# Side-chain changes in a nanobody directed at a fibronectin type III domain protein

The target is a fibronectin type III domain protein from Acetivibrio thermocellus.

Target sequence: MTFDVPSFFPYRIQQVYAEKEQIDSGESVAESVYKKIETYDDIPVDIEPPKPPANLQLISKTSSTVSMSWSPAEDNTGVSYYNIYNGSSVVQAVYGENTSCTVSGLLPFTQYSFTVRAVDESGNVSAPSNTLVVTTLRESIRVNSNMALFEDKIYQDLYLESGSLNLNGYNLTIEGNLIHSGGTLNINGGKLIVKGDYRIQKESVNAQGQVTYSGSDGYLYMRRRMIMFAWKGIL

Starting nanobody, numbered sequentially along the chain: QVQLAESGGGLVQPGGSLRLSCSASGGLSLRNYAGWYRQAPGKQRELVASIHSVKRVHTNYADSVKGRFTISRDNVEKRVYLEMNNLKPEDTAVYYCNAHQGSGSYWGQGTQVTVSS

The predicted pose of the binder on its target:
Amino acid sequence: MTFDVPSFFPYRIQQVYAEKEQIDSGESVAESVYKKIETYDDIPVDIEPPKPPANLQLISKTSSTVSMSWSPAEDNTGVSYYNIYNGSSVVQAVYGENTSCTVSGLLPFTQYSFTVRAVDESGNVSAPSNTLVVTTLRESIRVNSNMALFEDKIYQDLYLESGSLNLNGYNLTIEGNLIHSGGTLNINGGKLIVKGDYRIQKESVNAQGQVTYSGSDGYLYMRRRMIMFAWKGIL
Amino acid sequence: QVQLAESGGGLVQPGGSLRLSCSASGGLSLRNYAGWYRQAPGKQRELVASIHSVKRVHTNYADSVKGRFTISRDNVEKRVYLEMNNLKPEDTAVYYCNAHQGSGSYWGQGTQVTVSS
Repeated sequence: MTFDVPSFFPYRIQQVYAEKEQIDSGESVAESVYKKIETYDDIPVDIEPPKPPANLQLISKTSSTVSMSWSPAEDNTGVSYYNIYNGSSVVQAVYGENTSCTVSGLLPFTQYSFTVRAVDESGNVSAPSNTLVVTTLRESIRVNSNMALFEDKIYQDLYLESGSLNLNGYNLTIEGNLIHSGGTLNINGGKLIVKGDYRIQKESVNAQGQVTYSGSDGYLYMRRRMIMFAWKGIL
Repeated sequence: QVQLAESGGGLVQPGGSLRLSCSASGGLSLRNYAGWYRQAPGKQRELVASIHSVKRVHTNYADSVKGRFTISRDNVEKRVYLEMNNLKPEDTAVYYCNAHQGSGSYWGQGTQVTVSS
């Protein structure tokens, strides 16, 4: 094993360094060499890791993101950054002044087990925080042109804005809300299951030509298992 | 306008090598933190290598790439590189550059690396 000595070290400490050839064999040997290798720099090497971050908590989530926060790690020399782990993999890093993070690029409807570790200015890594177990939301879908299903589908929310959505004999499950502001929904032998609200909203155009949504929620009376309706309100 | 741009991806045979480059523009510096992440289809994005400047420059590598990949940064801290050697099919992914400035985290568009089996 070899132990690298930075090139700025004075020549006279090379004799002590030559006795330390097995760095990976023992941390105590490395500490002895460091104590004998005095530098002319004023910055000592700190090998004490920070305390682990605490209270890793969920703030919010989407189908592709998880936002979380934690209590700062305690450290005598300060935290340089935090690494966010899923399992053994670092998925994001956060500069040490921050104690919150949004992890992005996640798969929908997928369980993740996050921990956070602090890294101090000397590169020492803390033990992990508590584990935050979270499942991302399912994707939502927005329909604004003609569309037909080719298989059963499950979405978080459905925004039906224009065009025709044809279930084409398949089942469509909405775990959350269906917001029906325009277009038509054609069941065509399929099943529509909405576990949240089915809301029928009117579109309006303000003085600037912008589309806005207003009005009261309405009810569409639906039969179990087979839902057939057409809504043709173009506002 | 702050931007990161990756280049150097491509198709390579197993055992081959690639060098990725990331350039920072628009006042963005790679001094404090620069990282390479990767994401394969159907998998989460994961850290591959990072270079961080505190009192000393130090680097961190994912276990799966230690000894095969090397991260480095140019002396004006506007480019970061990933030298990838002995590439394996498991290294196939889109590789992203990441930097931090202030409270902001910035990502590049990604560059595809494909290692044929």

All structures and outcomes described here are computer predictions, and none has been confirmed by experiment.

1. The first mutant combines V54E and H58L in the binder's CDR2, and it outperforms the starting design in silico. Binder V54 lies against target E121, whereas E54 finds no lasting partner, as might be expected when two carboxylates repel. Leucine at 58 keeps the histidine's contact with target G123. These contacts do not explain the gain, and the pair does not show which change is responsible. Both are carried forward, making this mutant the parent, the design on which further changes are made.

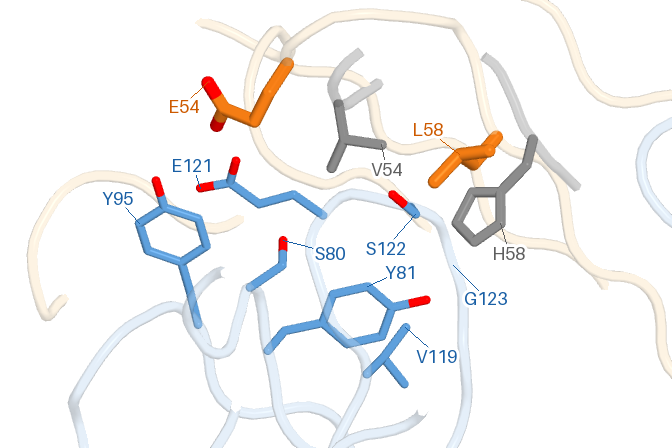
Binder changes H58L and V54E near target E121, S122 and G123, with old side chains in gray, new ones in orange and target residues in blue. Only one of the repeated predictions is pictured each time, with dashes for its possible hydrogen bonds; the text goes by what most predictions agree on, which may be fewer bonds.

2. With S50D, predicted binding is reduced. The parent's S50, in CDR2, only grazes target Y81, and the mutant cannot be placed on the target with confidence. A charged group may be costly to strip of water so close to an aromatic ring. The parent keeps its serine.

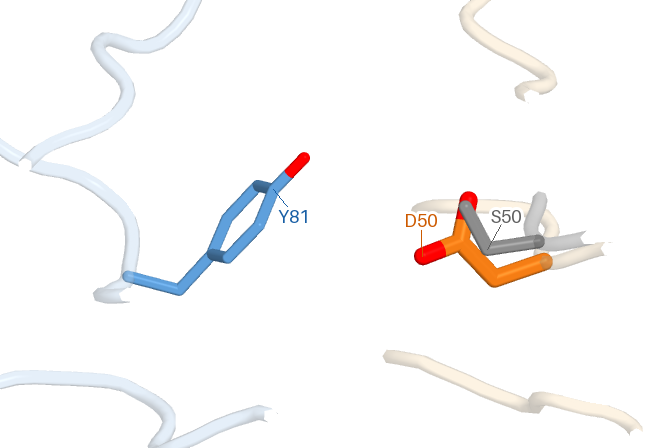
Binder change S50D beside target Y81.

3. The CDR2 change R56L sends computed binding sharply down. Binder R56 makes only glancing contact with target I43, P44 and V45, yet the leucine mutant has no reliable binding position. Leucine would seem to suit such nonpolar neighbors, so the contacts do not account for the loss. The change is discarded.

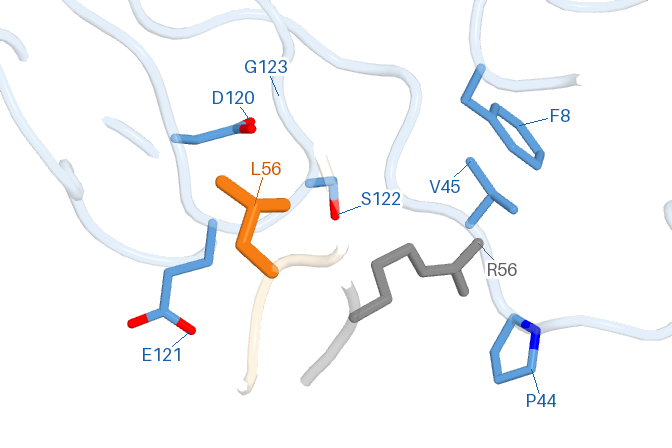
Binder change R56L, overlaid on the parent's pose, with target F8, P44, V45 and D120 to G123.

4. The R56I mutant is predicted to bind far more weakly than the parent. Isoleucine offers a differently branched shape where arginine brushes target I43, P44 and V45, but again no trustworthy complex emerges. This suggests that the trouble goes beyond the shape of leucine, and R56 stays.

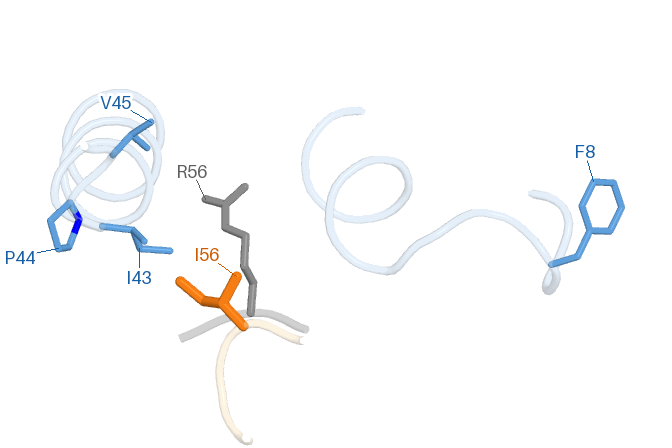
Binder change R56I with target F8, I43, P44 and V45.

5. R56A underperforms the parent in silico by a wide margin. The arginine's light contacts give way to an uncertain placement of the whole binder. Alanine is small, so crowding is an unlikely common cause of the three losses. More plausibly, the charge or polar reach of arginine matters near an acidic target loop containing D120 and E121. The parent stands.

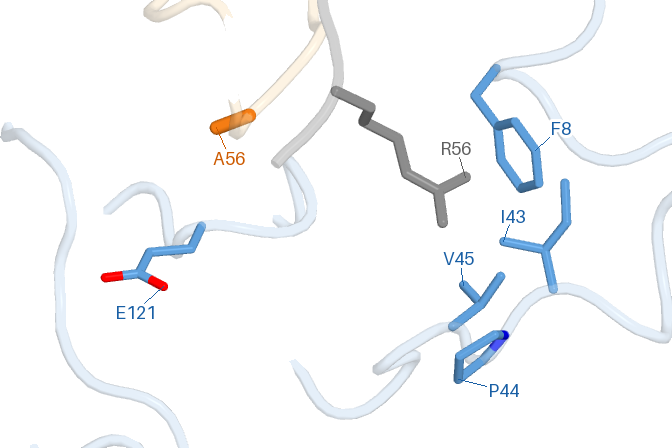
Binder change R56A, overlaid on the parent's pose, with target F8, I43, P44, V45 and E121.

6. When S50F is paired with R56I, predicted binding is weaker. The binder shifts, and F50 rests against target Y81 and A93, where serine only skimmed Y81. Binder I56 meets target E121 in place of the arginine's I43 to V45 stretch. The loss is milder than with R56I alone, so F50 may partly compensate through nonpolar contact. Neither change is kept.

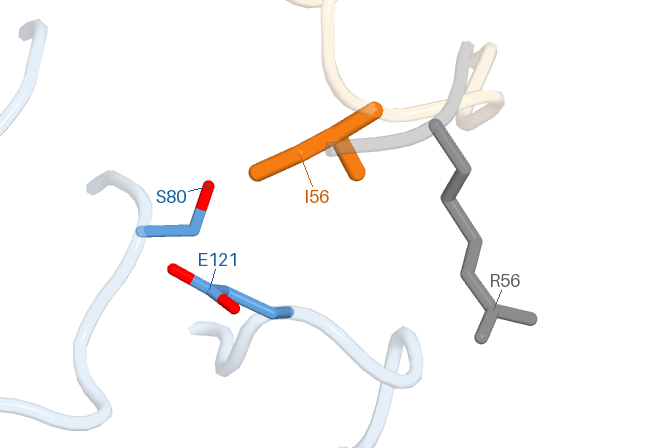
Binder change R56I near target S80 and E121, with the parent overlaid on the mutant's pose.

7. Computed binding goes down with H52W and R56V together. Binder H52, in CDR2, hydrogen-bonds to target S80 and leans on Y81. Tryptophan gives up that bond while covering target S80, Y81 and Y95, and V56 holds no consistent contact. Losing the arginine may be the cause, but the effect of tryptophan cannot be separated from it. Both changes are dropped.

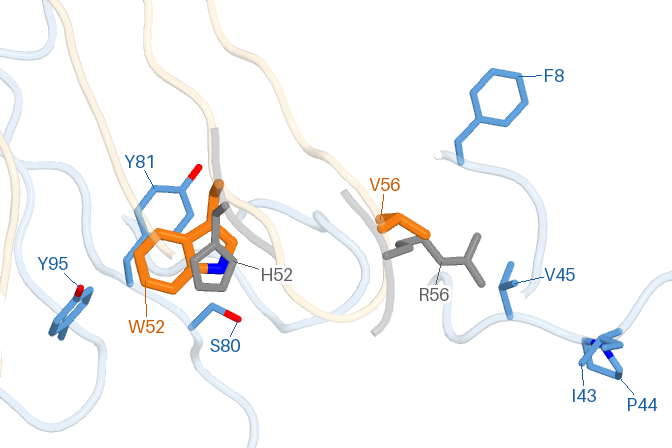
Binder changes H52W and R56V with target S80, Y81, Y95, F8 and I43 to V45.

8. Y33F in CDR1 and S103N in CDR3 leave predicted binding essentially unchanged. Either ring at 33 sits against target A93, suggesting that this contact does not need the hydroxyl, and either residue at 103 just reaches target N98. The binder does move: E54 gains a hydrogen bond to target Y95, L58 meets target E121 and N60 meets target Y81, while H100 loses its packing against target Y95. The new contacts bring no net advantage, and the parent is retained.

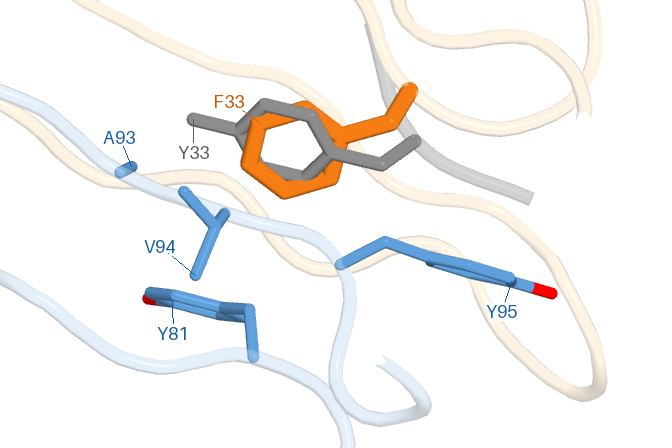
Binder change Y33F among target Y81, A93, V94 and Y95.

9. For the mutant carrying N32L and L58E, predicted binding is greatly reduced. In the parent, N32 of CDR1 contacts target Y95 and L58 contacts target G123, whereas the mutant has no dependable docking arrangement. Glutamate may be repelled by nearby target D120 and E121, although the loss of asparagine could equally be responsible. Neither change goes forward.

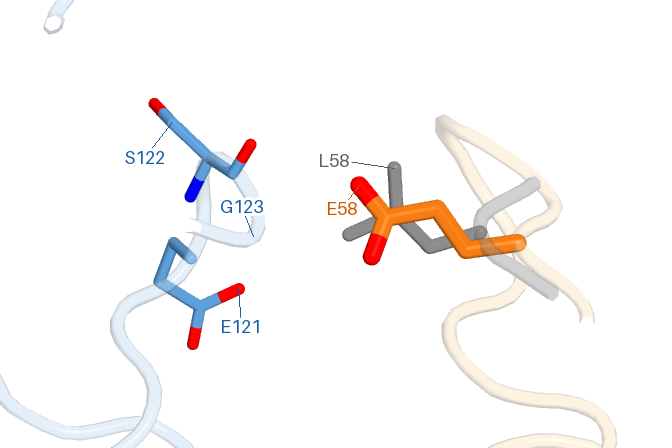
Binder change L58E beside target E121, S122 and G123.

10. With H52F alone, predicted binding is improved. Phenylalanine cannot make the histidine's hydrogen bond to target S80, but it fits against S80, Y81 and Y95. A nonpolar ring beside two target tyrosines appears to be worth more than that bond. Tryptophan reaches the same residues in mutant 7, where R56V may mask any benefit. This mutant becomes the parent.

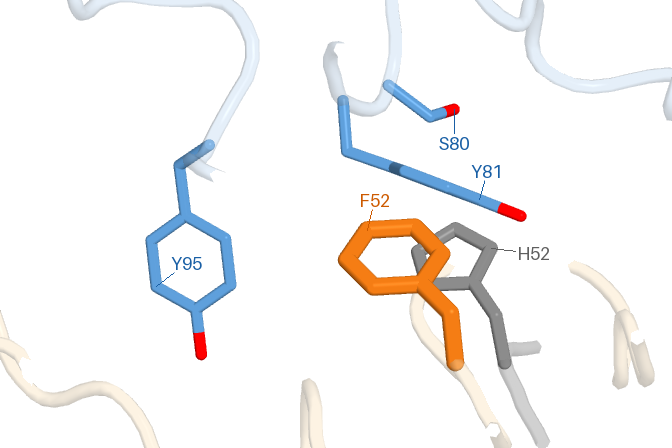
Binder change H52F with target S80, Y81 and Y95.

11. The CDR3 mutant G102K is predicted to bind more tightly. Glycine has only faint contact with target Y95 and N98, while lysine lies along Y95 and E97. Its hydrocarbon stem suits an aromatic face and its positive tip suits a glutamate, which probably explains the gain. Nearby, binder H100 moves its hydrogen bond from the backbone of target A93 to that of Y95. K102 joins the parent.

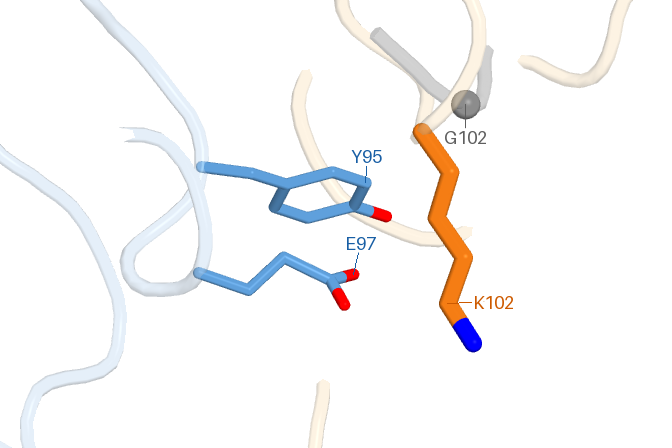
Binder change G102K with target Y95 and E97.

12. E54V restores the starting residue, and computed binding goes down. Binder E54 only grazes target S80, and valine has no stable contact, so local packing does not explain the result. The binder shifts, however, and its framework residue E46 loses a hydrogen bond to target S89. Glutamate may help indirectly by influencing the binder's orientation, and it is kept.

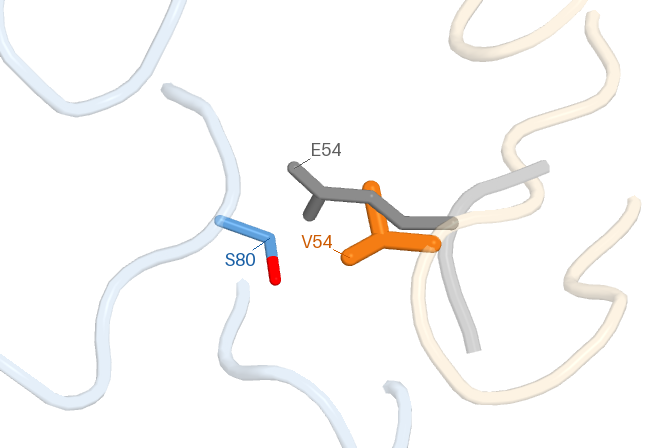
Binder change E54V near target S80.

13. Predicted binding is stronger with L58K and H100V. In CDR3, valine gives up the histidine's hydrogen bond to the backbone of target Y95 but extends its packing from V94 and Y95 to A93. A compact nonpolar side chain plausibly suits this hydrophobic strand. K58 exchanges the leucine's contact with target G123 for a light touch on S122. As the binder shifts, R56 gains a hydrogen bond to target S122, E46 loses its bond to target S89, and K55 loses both packing and a salt bridge with target E121. This comparison cannot divide the credit, and both changes enter the parent.

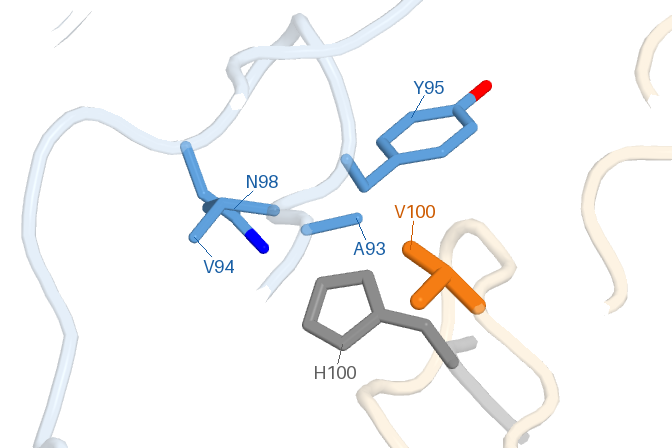
Binder change H100V with target A93, V94, Y95 and N98.

14. The reversal K58L performs about as well as the parent in silico. Leucine settles against target S122 and G123, where lysine only brushes S122. The binder moves again, gaining hydrogen bonds from R45 to target S104 and from E46 to target S89, plus contact between K55 and target E121, while R56 loses its bond to target S122. Since the two residues at 58 are roughly equivalent, H100V is the likely source of the gain in mutant 13. The parent keeps K58.

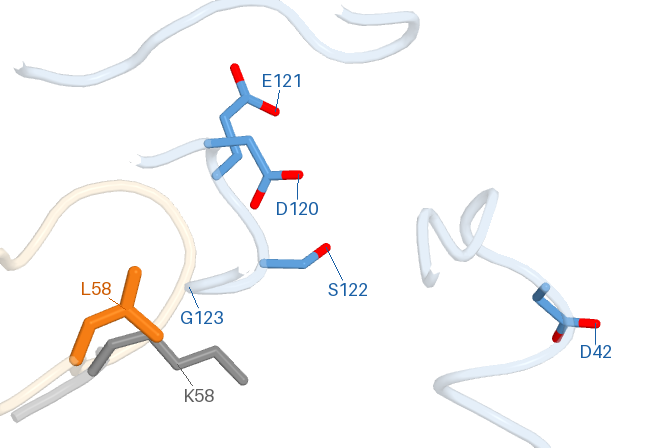
Binder change K58L with target D42 and D120 to G123.

The best design is mutant 13, which differs from the start by H52F, V54E, H58K, H100V and G102K. It is predicted to bind far more tightly than the starting nanobody, with moderate confidence in the modelled interface.

Final sequence: QVQLAESGGGLVQPGGSLRLSCSASGGLSLRNYAGWYRQAPGKQRELVASIFSEKRVKTNYADSVKGRFTISRDNVEKRVYLEMNNLKPEDTAVYYCNAVQKSGSYWGQGTQVTVSS

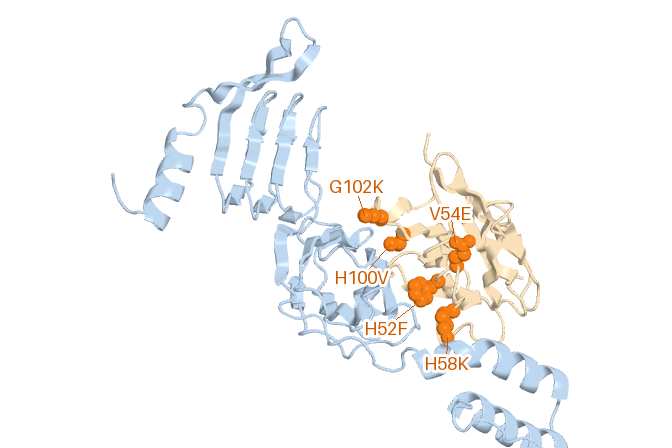
The whole final complex, with the target in pale blue, the binder in pale orange and side chains that differ from the start as orange spheres.

The predictions favor a binder that covers the target strand from V90 to Y95, together with neighboring Y81. The framework supplies the base of this interface, although none of its residues is varied here. Binder L47 pairs backbone to backbone with target V90, and Y37 lies against target V91 and Q92 while hydrogen-bonding to the A93 backbone. Binder Q39 and Q44 add hydrogen bonds to the target's G105 backbone and N86, respectively.

In the loops, the predictions favor an aromatic ring at 33 against target A93, phenylalanine at 52 against target Y81, and a compact nonpolar valine at 100 along target A93 to Y95. Lysine at 102 both rests on target Y95 and forms a salt bridge with E97. Arginine at 56 and glutamate at 54 are preferred despite their sparse contacts, while position 58 accepts lysine or leucine.

The changes to avoid, on these predictions, are an aliphatic residue at 56, aspartate at 50, valine at 54 and the combination of N32L with L58E.